# Fitting a minibinder to a response regulator

A phenylalanine in a loop of the target, a response regulator, marks this binding site. Beside it runs a helix with a nonpolar face and an acidic end.

Target sequence: MTTGLDGCRVLVVEDESLVAMLLETMLEDMGCTPVGPIGTVDEALEVIAADPGLDAALLDVNVAGRVVFPVASALAERNVPFLFSTGYGEGGLPDDWRGRPTIQKPFTEATVREALQKTLGISLA

Starting binder, a 90-residue minibinder: MSDLLKELIEVLEEIANSDDPFEKMKKLVEFIDKNPDEFKSPEYRRYYDGLQFFLINFDELASEAENDEELNYRLRRRLKKMVKIFKESA

Co-folded model of the target and the binder:
């Protein structure tokens, strides 16, 4: 299986333990190195500040009762690509973040793989 | 740890430690189906949502695995991690 993602260090910001475990496992099966999972906005900001080697991030829009957008801003400042995940039936993103790649819960490994490939500009020919 | 969560963990452990976790997965579905009122309660909502998420991904894993050994290796790994999470959240 060739995904183009081998060695990719992916920050995961997700507060639901089972979802976080599944994401970690999916990423490992794709050849990625998960960073986290991180369950709060404040801890995610600390990790971003301390880890210069992040290649991508997957951000749950609502994390422990807070919106994740400060984390998205920090990643954007560092030119780290990212995608959002949203809960069931959640509305669209605010204007500042509209058009960013987004996946909706529940998602599968294939959905995560394809969204990461698209986010990172990876084309499998 | 509540009695339902303890029973859920025992079911997951039985599946994870079996010779063929894929064959035994129906026990998890049966356990959820036998306890519908408890899984609807606010106390168990996160566990139910997570189990449904796991089951959707179980179906995809089963369709994509190249052989039974790969399927059971990946399934057992996920089950063991899930057991650890449920024990830690009790």
């Amino acid at each position: 299986m060739t995904t183009g993602l081998d060695g990719c260090r992916v920050l995961v910001v997700e507060d639901e333990s089972l979802v976080a475990m599944l994401l970690e496992t999916m990423l490992e099966d794709m050849g990625c190195t998960p960073v986290g999972p991180i369950g709060t906005v404040d801890e995610a900001l600390e990790v971003i500040a301390a880890d210069p080697g992040l290649d991508a991030a997957l951000l749950d829009v609502n994390v422990a009762g807070r919106v994740v957008f400060p984390v998205a801003s920090a990643l954007a400042e560092r030119n780290v690509p990212f995608l959002f995940s949203t809960g069931y039936g959640e509305g669209g993103l605010p204007d500042d973040w509209r058009g960013r790649p987004t996946i909706q819960k529940p998602f599968t490994e294939a959905t995560v793989r394809e969204a990461l490939q698209k986010t990172l500009g990876i084309s499998l020919a | 740890m509540s009695d339902l969560l303890k029973e859920l963990i025992e079911v997951l452990e039985e599946i994870a430690n079996s010779d063929d976790p894929f064959e035994k997965m129906k026990k998890l579905v049966e356990f959820i189906d036998k306890n519908p009122d408890e899984f609807k309660s606010p106390e168990y909502r996160r566990y139910y949502d997570g189990l449904q998420f796991f089951l959707i991904n179980f179906d995809e894993l089963a369709s994509e695995a190249e052989n039974d050994e790969e399927l059971n290796y990946r399934l057992r790994r996920r089950l063991k991690k899930m057991v650890k999470i449920f024990k830690e959240s009790a």

All structures and outcomes here are computed rather than measured, and may be mistaken.

Binder helix 3 lies against the target's loop around F107, while binder helix 4 follows the target helix from S17 to D29. Each design makes substitutions in the current lead, initially the starting binder, and is compared with it.

## 1. K81→P

Binder K81, in helix 4, touches target M21 and forms a salt bridge with E28. Would K81→P make a stronger or weaker candidate?

Prediction: Neither; it seems equivalent, and the lead stays. Proline keeps the M21 contact but loses the bridge. New contacts, binder E60 with target A110 and binder R78 with target L22, may compensate.

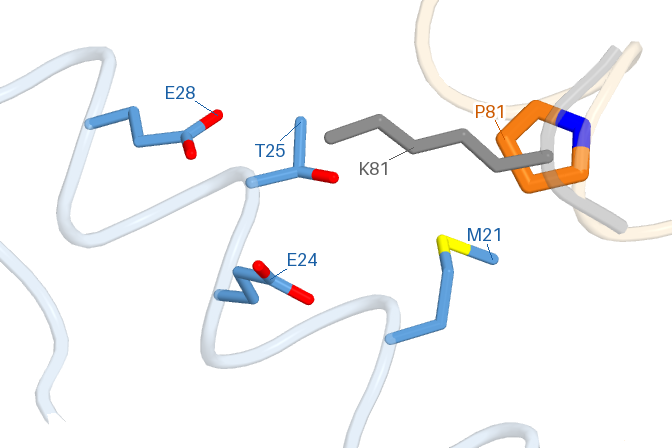
K81→P near target M21, T25 and E28, with the old side chain gray, the new one orange and target residues blue. Here and below, any dashes link polar atoms that lie close in one sampled model; the text goes by what most predictions agree on, which may be fewer bonds.

## 2. K81→R

The same lysine, against target M21 and E28, now becomes arginine. Is K81→R a poorer binder than the current lead?

Prediction: No, a better one, and it becomes the lead. Arginine keeps both interactions and also reaches target T25. Its longer, broader side chain probably covers more of the helix while preserving the charge pair.

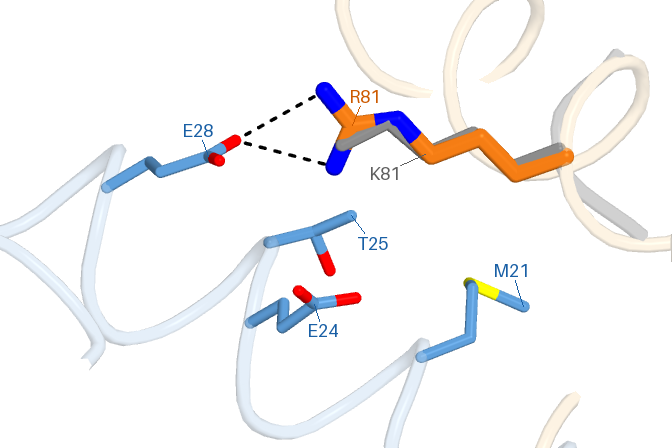
K81→R near target M21, T25 and E28.

## 3. K87→R

Binder K87, in helix 4, has no lasting contact with the target. How does K87→R stack up against the current lead?

Prediction: Roughly level, so it is not kept. Arginine makes no lasting contact either, and binder F86 loses touch with target L18 at no evident cost.

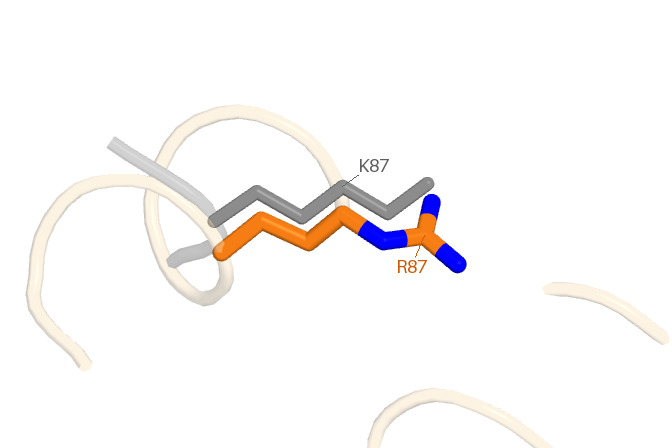
K87→R, with no target residue close enough to draw.

## 4. R78→I

Binder R78, in helix 4, hydrogen-bonds to target T25 and forms salt bridges with D29 and E109. Would R78→I be preferred for engaging the target?

Prediction: No; neither binds better, and the lead stays. Isoleucine only grazes target M21, L22 and T25, while binder R81 gains a hydrogen bond to T25. The lost bridges may be dispensable because binder R74 also pairs with both acids.

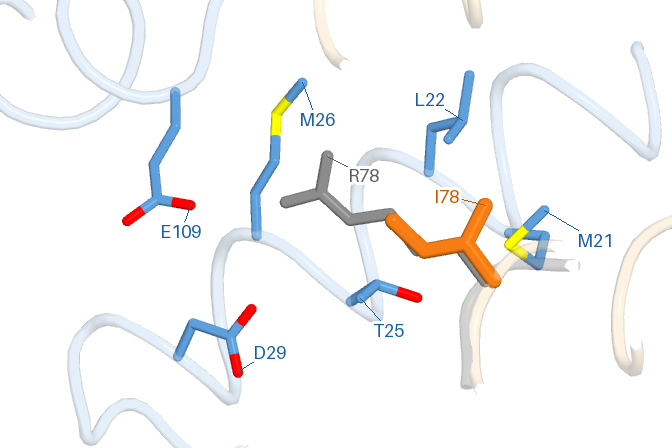
R78→I near target M21, L22, T25, D29 and E109.

## 5. E7→Q

Binder E7, in helix 1, makes no steady target contact. Does E7→Q impair binding?

Prediction: No; binding is left intact, and the lead is unchanged. Glutamine also stays clear of the target, so the lost charge probably matters little.

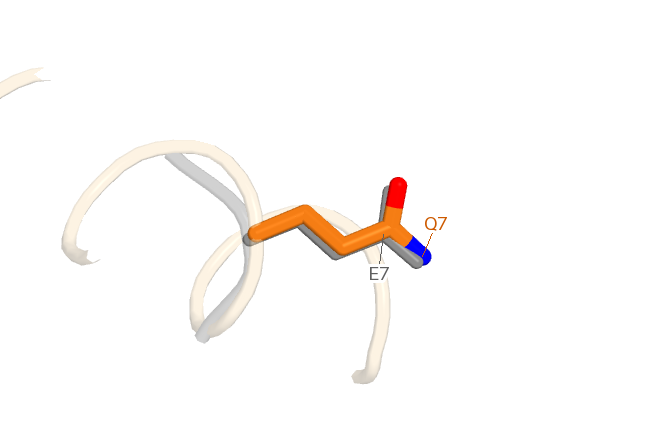
E7→Q, with no target residue within drawing range.

## 6. F53→E + E60→D + R81→K + M82→F

In binder helix 3, F53 nestles among target V19, L22, K105, P106 and F107, and E60 hydrogen-bonds to T108 and the backbone of E109 and A110. Binder R81 spans target M21, T25 and E28, and binder M82 touches target L18. Does this design lose or gain affinity?

Prediction: It loses a great deal and is dropped. No reliable binding arrangement emerges. Burying a charge at 53 is a plausible cause, though no substitution is isolated.

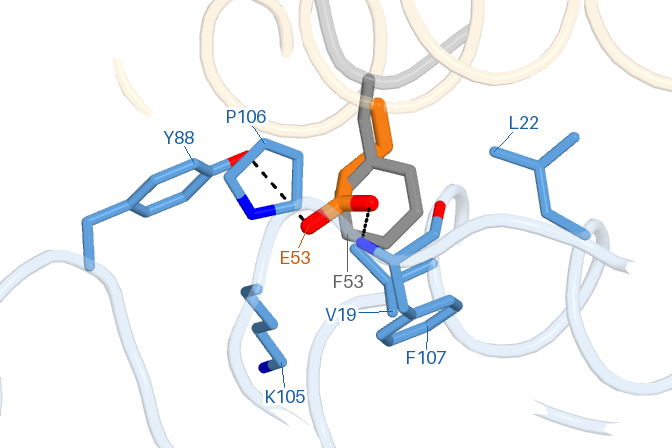
F53→E near target V19, L22, K105, P106 and F107.

## 7. F53→K

Binder F53 fills the mostly nonpolar pocket between target L22 and F107. Would F53→K make a stronger or weaker candidate?

Prediction: Far weaker, it seems, and the lead stays. This substitution alone leaves the binder without a dependable placement. The pocket probably resists a buried charge, especially a positive one beside target K105.

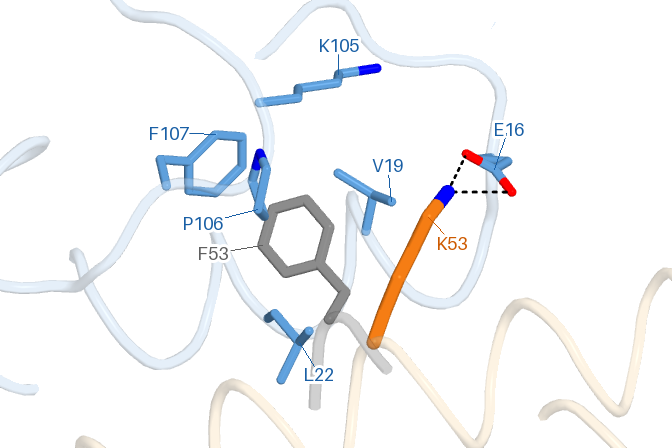
F53→K near target V19, L22, K105, P106 and F107.

## 8. N57→Q

Binder N57, in helix 3, touches target M26 and hydrogen-bonds to the backbone of F107 and E109. Is N57→Q a poorer binder than the current lead?

Prediction: Yes, a poorer binder, and it is set aside. Glutamine rests against target L22 and M26 but loses both backbone bonds. Its extra methylene likely carries the amide out of position.

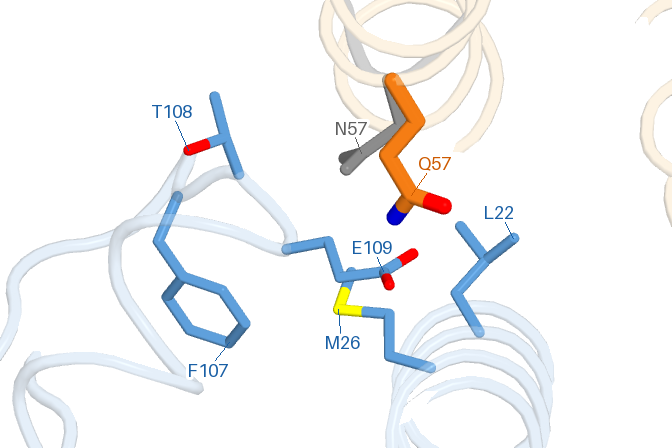
N57→Q near target L22, M26, F107 and E109.

## 9. F53→A + E60→R + R74→F + R78→N

Binder F53 occupies the pocket and E60 holds target T108 through A110, while binder R74 and R78, in helix 4, pair with target D29 and E109. How does this design stack up?

Prediction: Far behind the current lead, which stays. Its position on the target is uncertain. Emptying the pocket, reversing a charge and removing both arginines could each contribute.

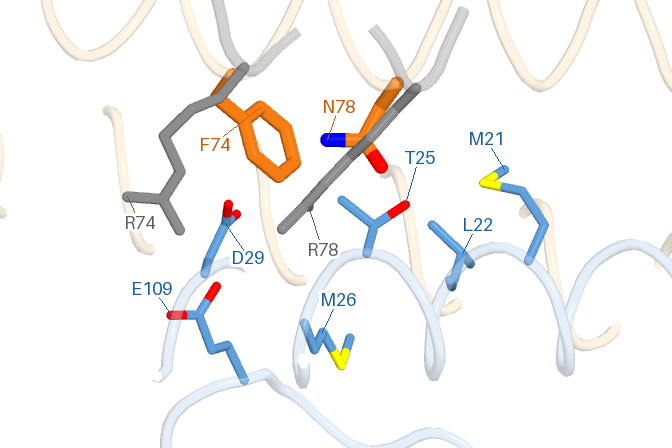
R78→N and R74→F near target T25, D29 and E109.

## 10. L51→M + E60→I + R81→S + I85→A

Binder L51, in helix 3, grazes target L18, and binder E60 bonds to target T108 through A110. In binder helix 4, R81 pairs with target E28 and I85 covers S17, L18 and M21. Would this design be preferred?

Prediction: No, the current lead binds far better and stays. No convincing complex forms. Isoleucine's side chain cannot hydrogen-bond, and smaller residues at 81 and 85 may leave target M21 uncovered.

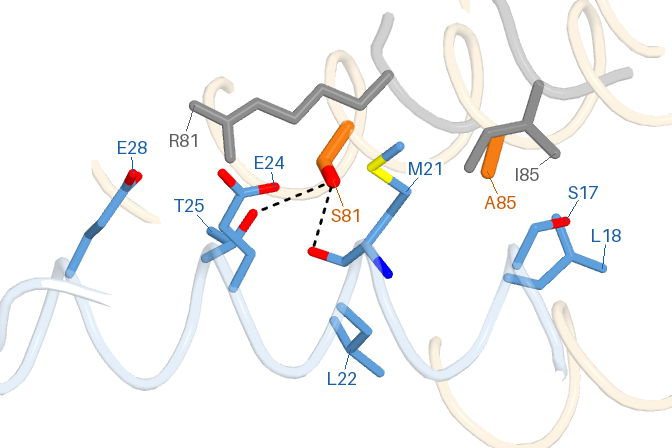
R81→S and I85→A near target S17, L18, M21 and E28.

## 11. I56→T + N57→W + R81→T + M82→V

Binder I56, in helix 3, leans on target P106, and N57 bonds to the nearby target backbone. Binder R81 and M82 cover target M21 and L18 respectively. Do these substitutions impair binding?

Prediction: Yes, severely, so none is kept. The binder finds no reliable fit. Tryptophan may be too bulky for asparagine's place, but the other changes could share the blame.

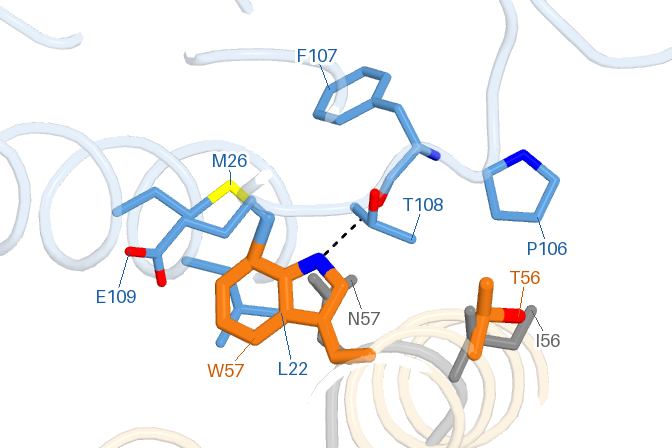
N57→W and I56→T near target M26, P106, F107 and E109.

## 12. F53→M + N57→D + E60→P + R81→E

Binder F53, N57 and E60 together hold the target from K105 to A110, and binder R81 pairs with target E28. Does this design lose or gain affinity?

Prediction: It loses affinity and is dropped. Methionine still occupies the pocket, touching target V19, L22, M26 and F107. Binder D57 bonds to the backbone of target E109 but sits near its negative charge, binder P60 makes no steady contact, and binder E81 loses the bridge. These polar changes may jointly explain the decline.

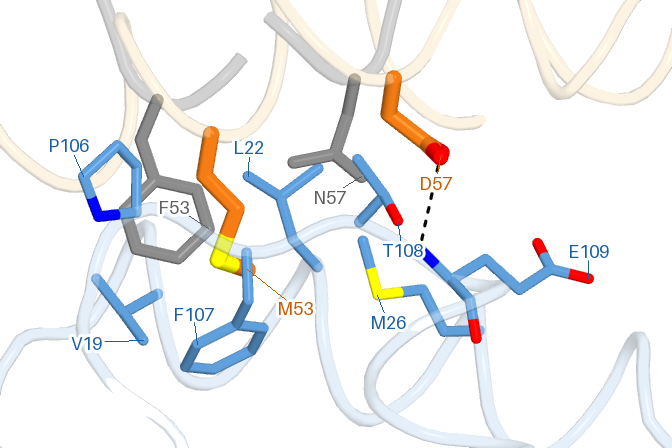
F53→M and N57→D near target L22, M26, F107 and E109.

## 13. G50→M

Binder G50, in helix 3, only brushes target L18. Would G50→M make a stronger or weaker candidate?

Prediction: Neither; it seems equivalent and is not kept. Methionine settles against target E16 and L18, and binder R46 gains a salt bridge to E16. Rearranged contacts around target T25, including a lost hydrogen bond from binder R78, may offset these additions.

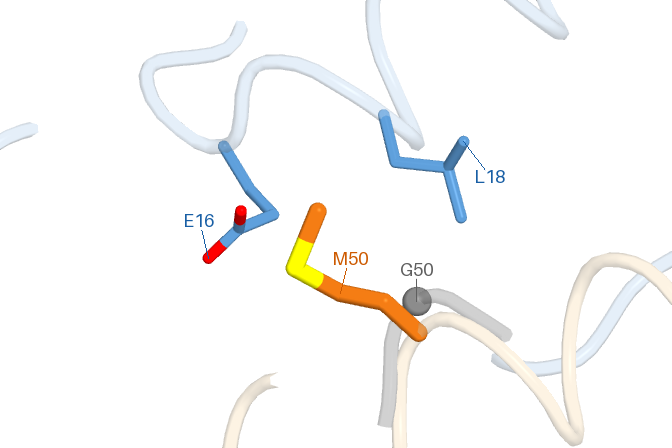
G50→M near target E16 and L18.

## 14. L51→D + I56→R + N57→K + I85→V

Binder L51 and I85 lie by target L18, while binder I56 and N57 meet target P106 and F107. Is this design a poorer binder than the current lead?

Prediction: Yes, far poorer, and the lead stays. No trustworthy placement appears. New charges along helix 3 may disrupt its fit, although their separate effects are unknown.

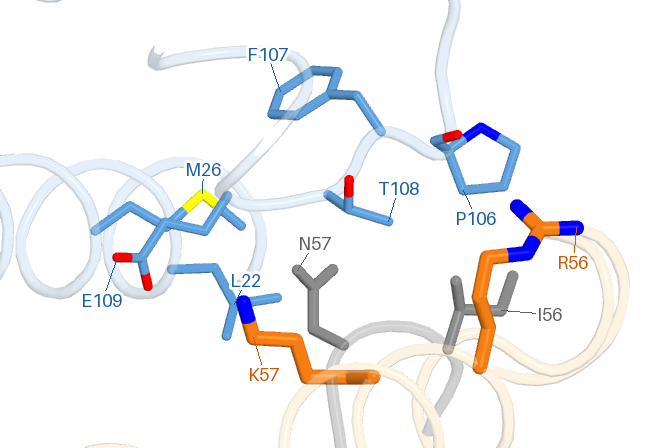
N57→K and I56→R, laid onto the earlier design's pose, near target M26, P106, F107 and E109.

## 15. E60→A + E64→D + R77→Y + R78→H

In binder helix 3, E60 bonds to target T108 through A110, and E64 skims A110. In binder helix 4, R77 and R78 both contact target T25 and D29. How does this design stack up?

Prediction: Far behind, so it is discarded, and its binding mode is unresolved. Since R78 proved replaceable alone, suspicion falls on losing E60 or on removing both arginines together.

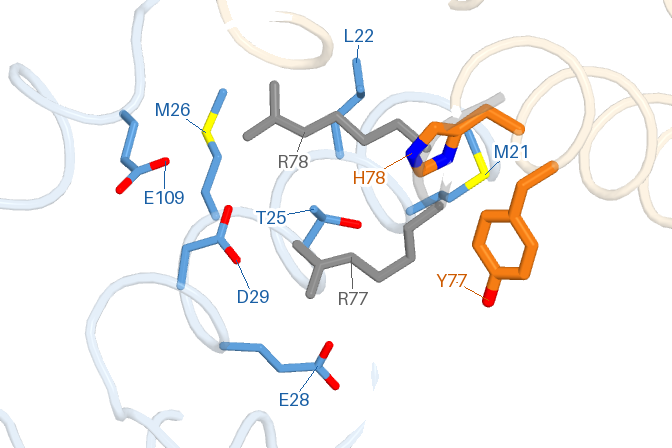
R78→H and R77→Y near target T25, E28, D29 and E109.

## 16. L51→M + F53→P + I56→L + F86→I

Binder L51 and F86 border target L18, while binder F53 and I56 both meet target P106. Would this design be preferred?

Prediction: No, the current lead binds far better and stays. The modelled complex is unreliable. Proline could bend helix 3 and underfill the pocket, but it is not tested alone.

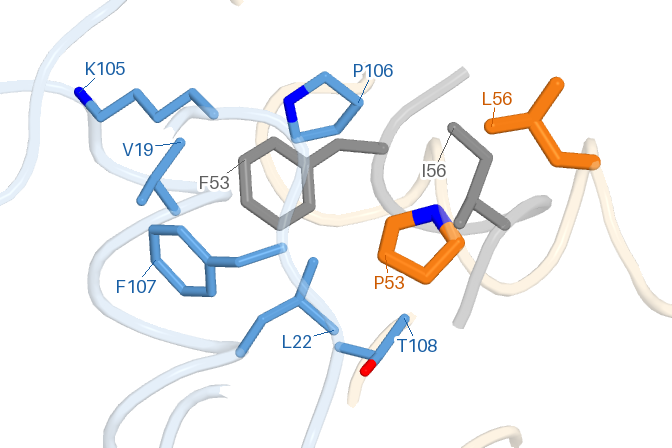
F53→P and I56→L, laid onto the earlier design's pose, near target V19, L22, P106 and F107.

## 17. P36→E + D49→R + F53→Q + R78→I

Binder P36, in helix 2, and D49, in helix 3, have no steady target contacts. Binder F53 fills the pocket, and R78 engages target T25, D29 and E109. Do these substitutions impair binding?

Prediction: No, they improve it greatly, and this design becomes the lead. Binder Q53 lies against target L22, P106 and F107 and hydrogen-bonds to the F107 backbone. Binder R49 just reaches target E16, binder I78 grazes the target helix, and binder E36 stays clear.

Elsewhere, binder F54 gains target L22, M82 gains target M21, and R81 bonds to target T25. Binder N57 and E60 lose their bonds to target E109 and T108 respectively. An uncharged amide that satisfies the pocket's backbone may help, as may a positive charge near target E16. Only R78→I was tried alone, with little effect, so no single substitution can take the credit.

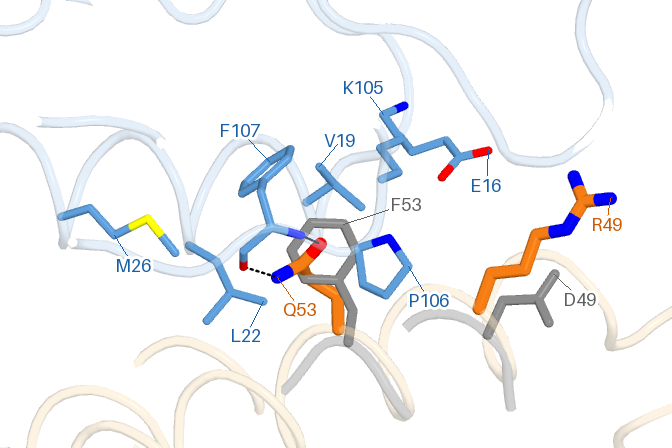
F53→Q and D49→R near target E16, L22, P106 and F107.

## What this target wants

Design 17 is the best overall, with a confidently modelled interface and far better predicted binding than the start. It carries P36→E + D49→R + F53→Q + R78→I + K81→R.

Final sequence: MSDLLKELIEVLEEIANSDDPFEKMKKLVEFIDKNEDEFKSPEYRRYYRGLQQFLINFDELASEAENDEELNYRLRRILKRMVKIFKESA

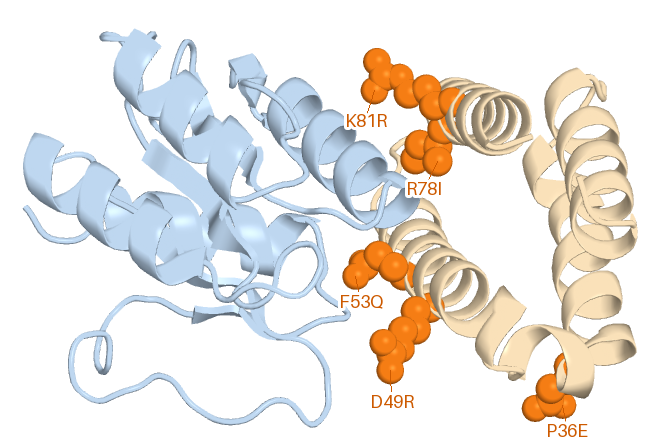
The final complex, with the target pale blue, the binder pale orange and side chains that differ from the start as orange spheres.

Along binder helix 3, the predictions favor an uncharged residue at 53 that fits between target L22 and F107: phenylalanine serves, and the best design has glutamine. Asparagine at 57 is favored over glutamine, probably for its fit to the target backbone. The best design also keeps nonpolar F54 and I56 against target L22 and P106, and glutamate at 60 for the backbone of target E109 and A110.

Along binder helix 4, they favor arginine over lysine at 81. Arginines at 74 and 77 complement the target's acidic E28, D29 and E109, while nonpolar M82 and I85 cover target L18 and M21. Position 78 tolerates isoleucine.

The predictions argue against lysine at 53, probably any charge there, and lengthening the amide at 57. Every design that replaces E60 also fares worse, though always with other substitutions present.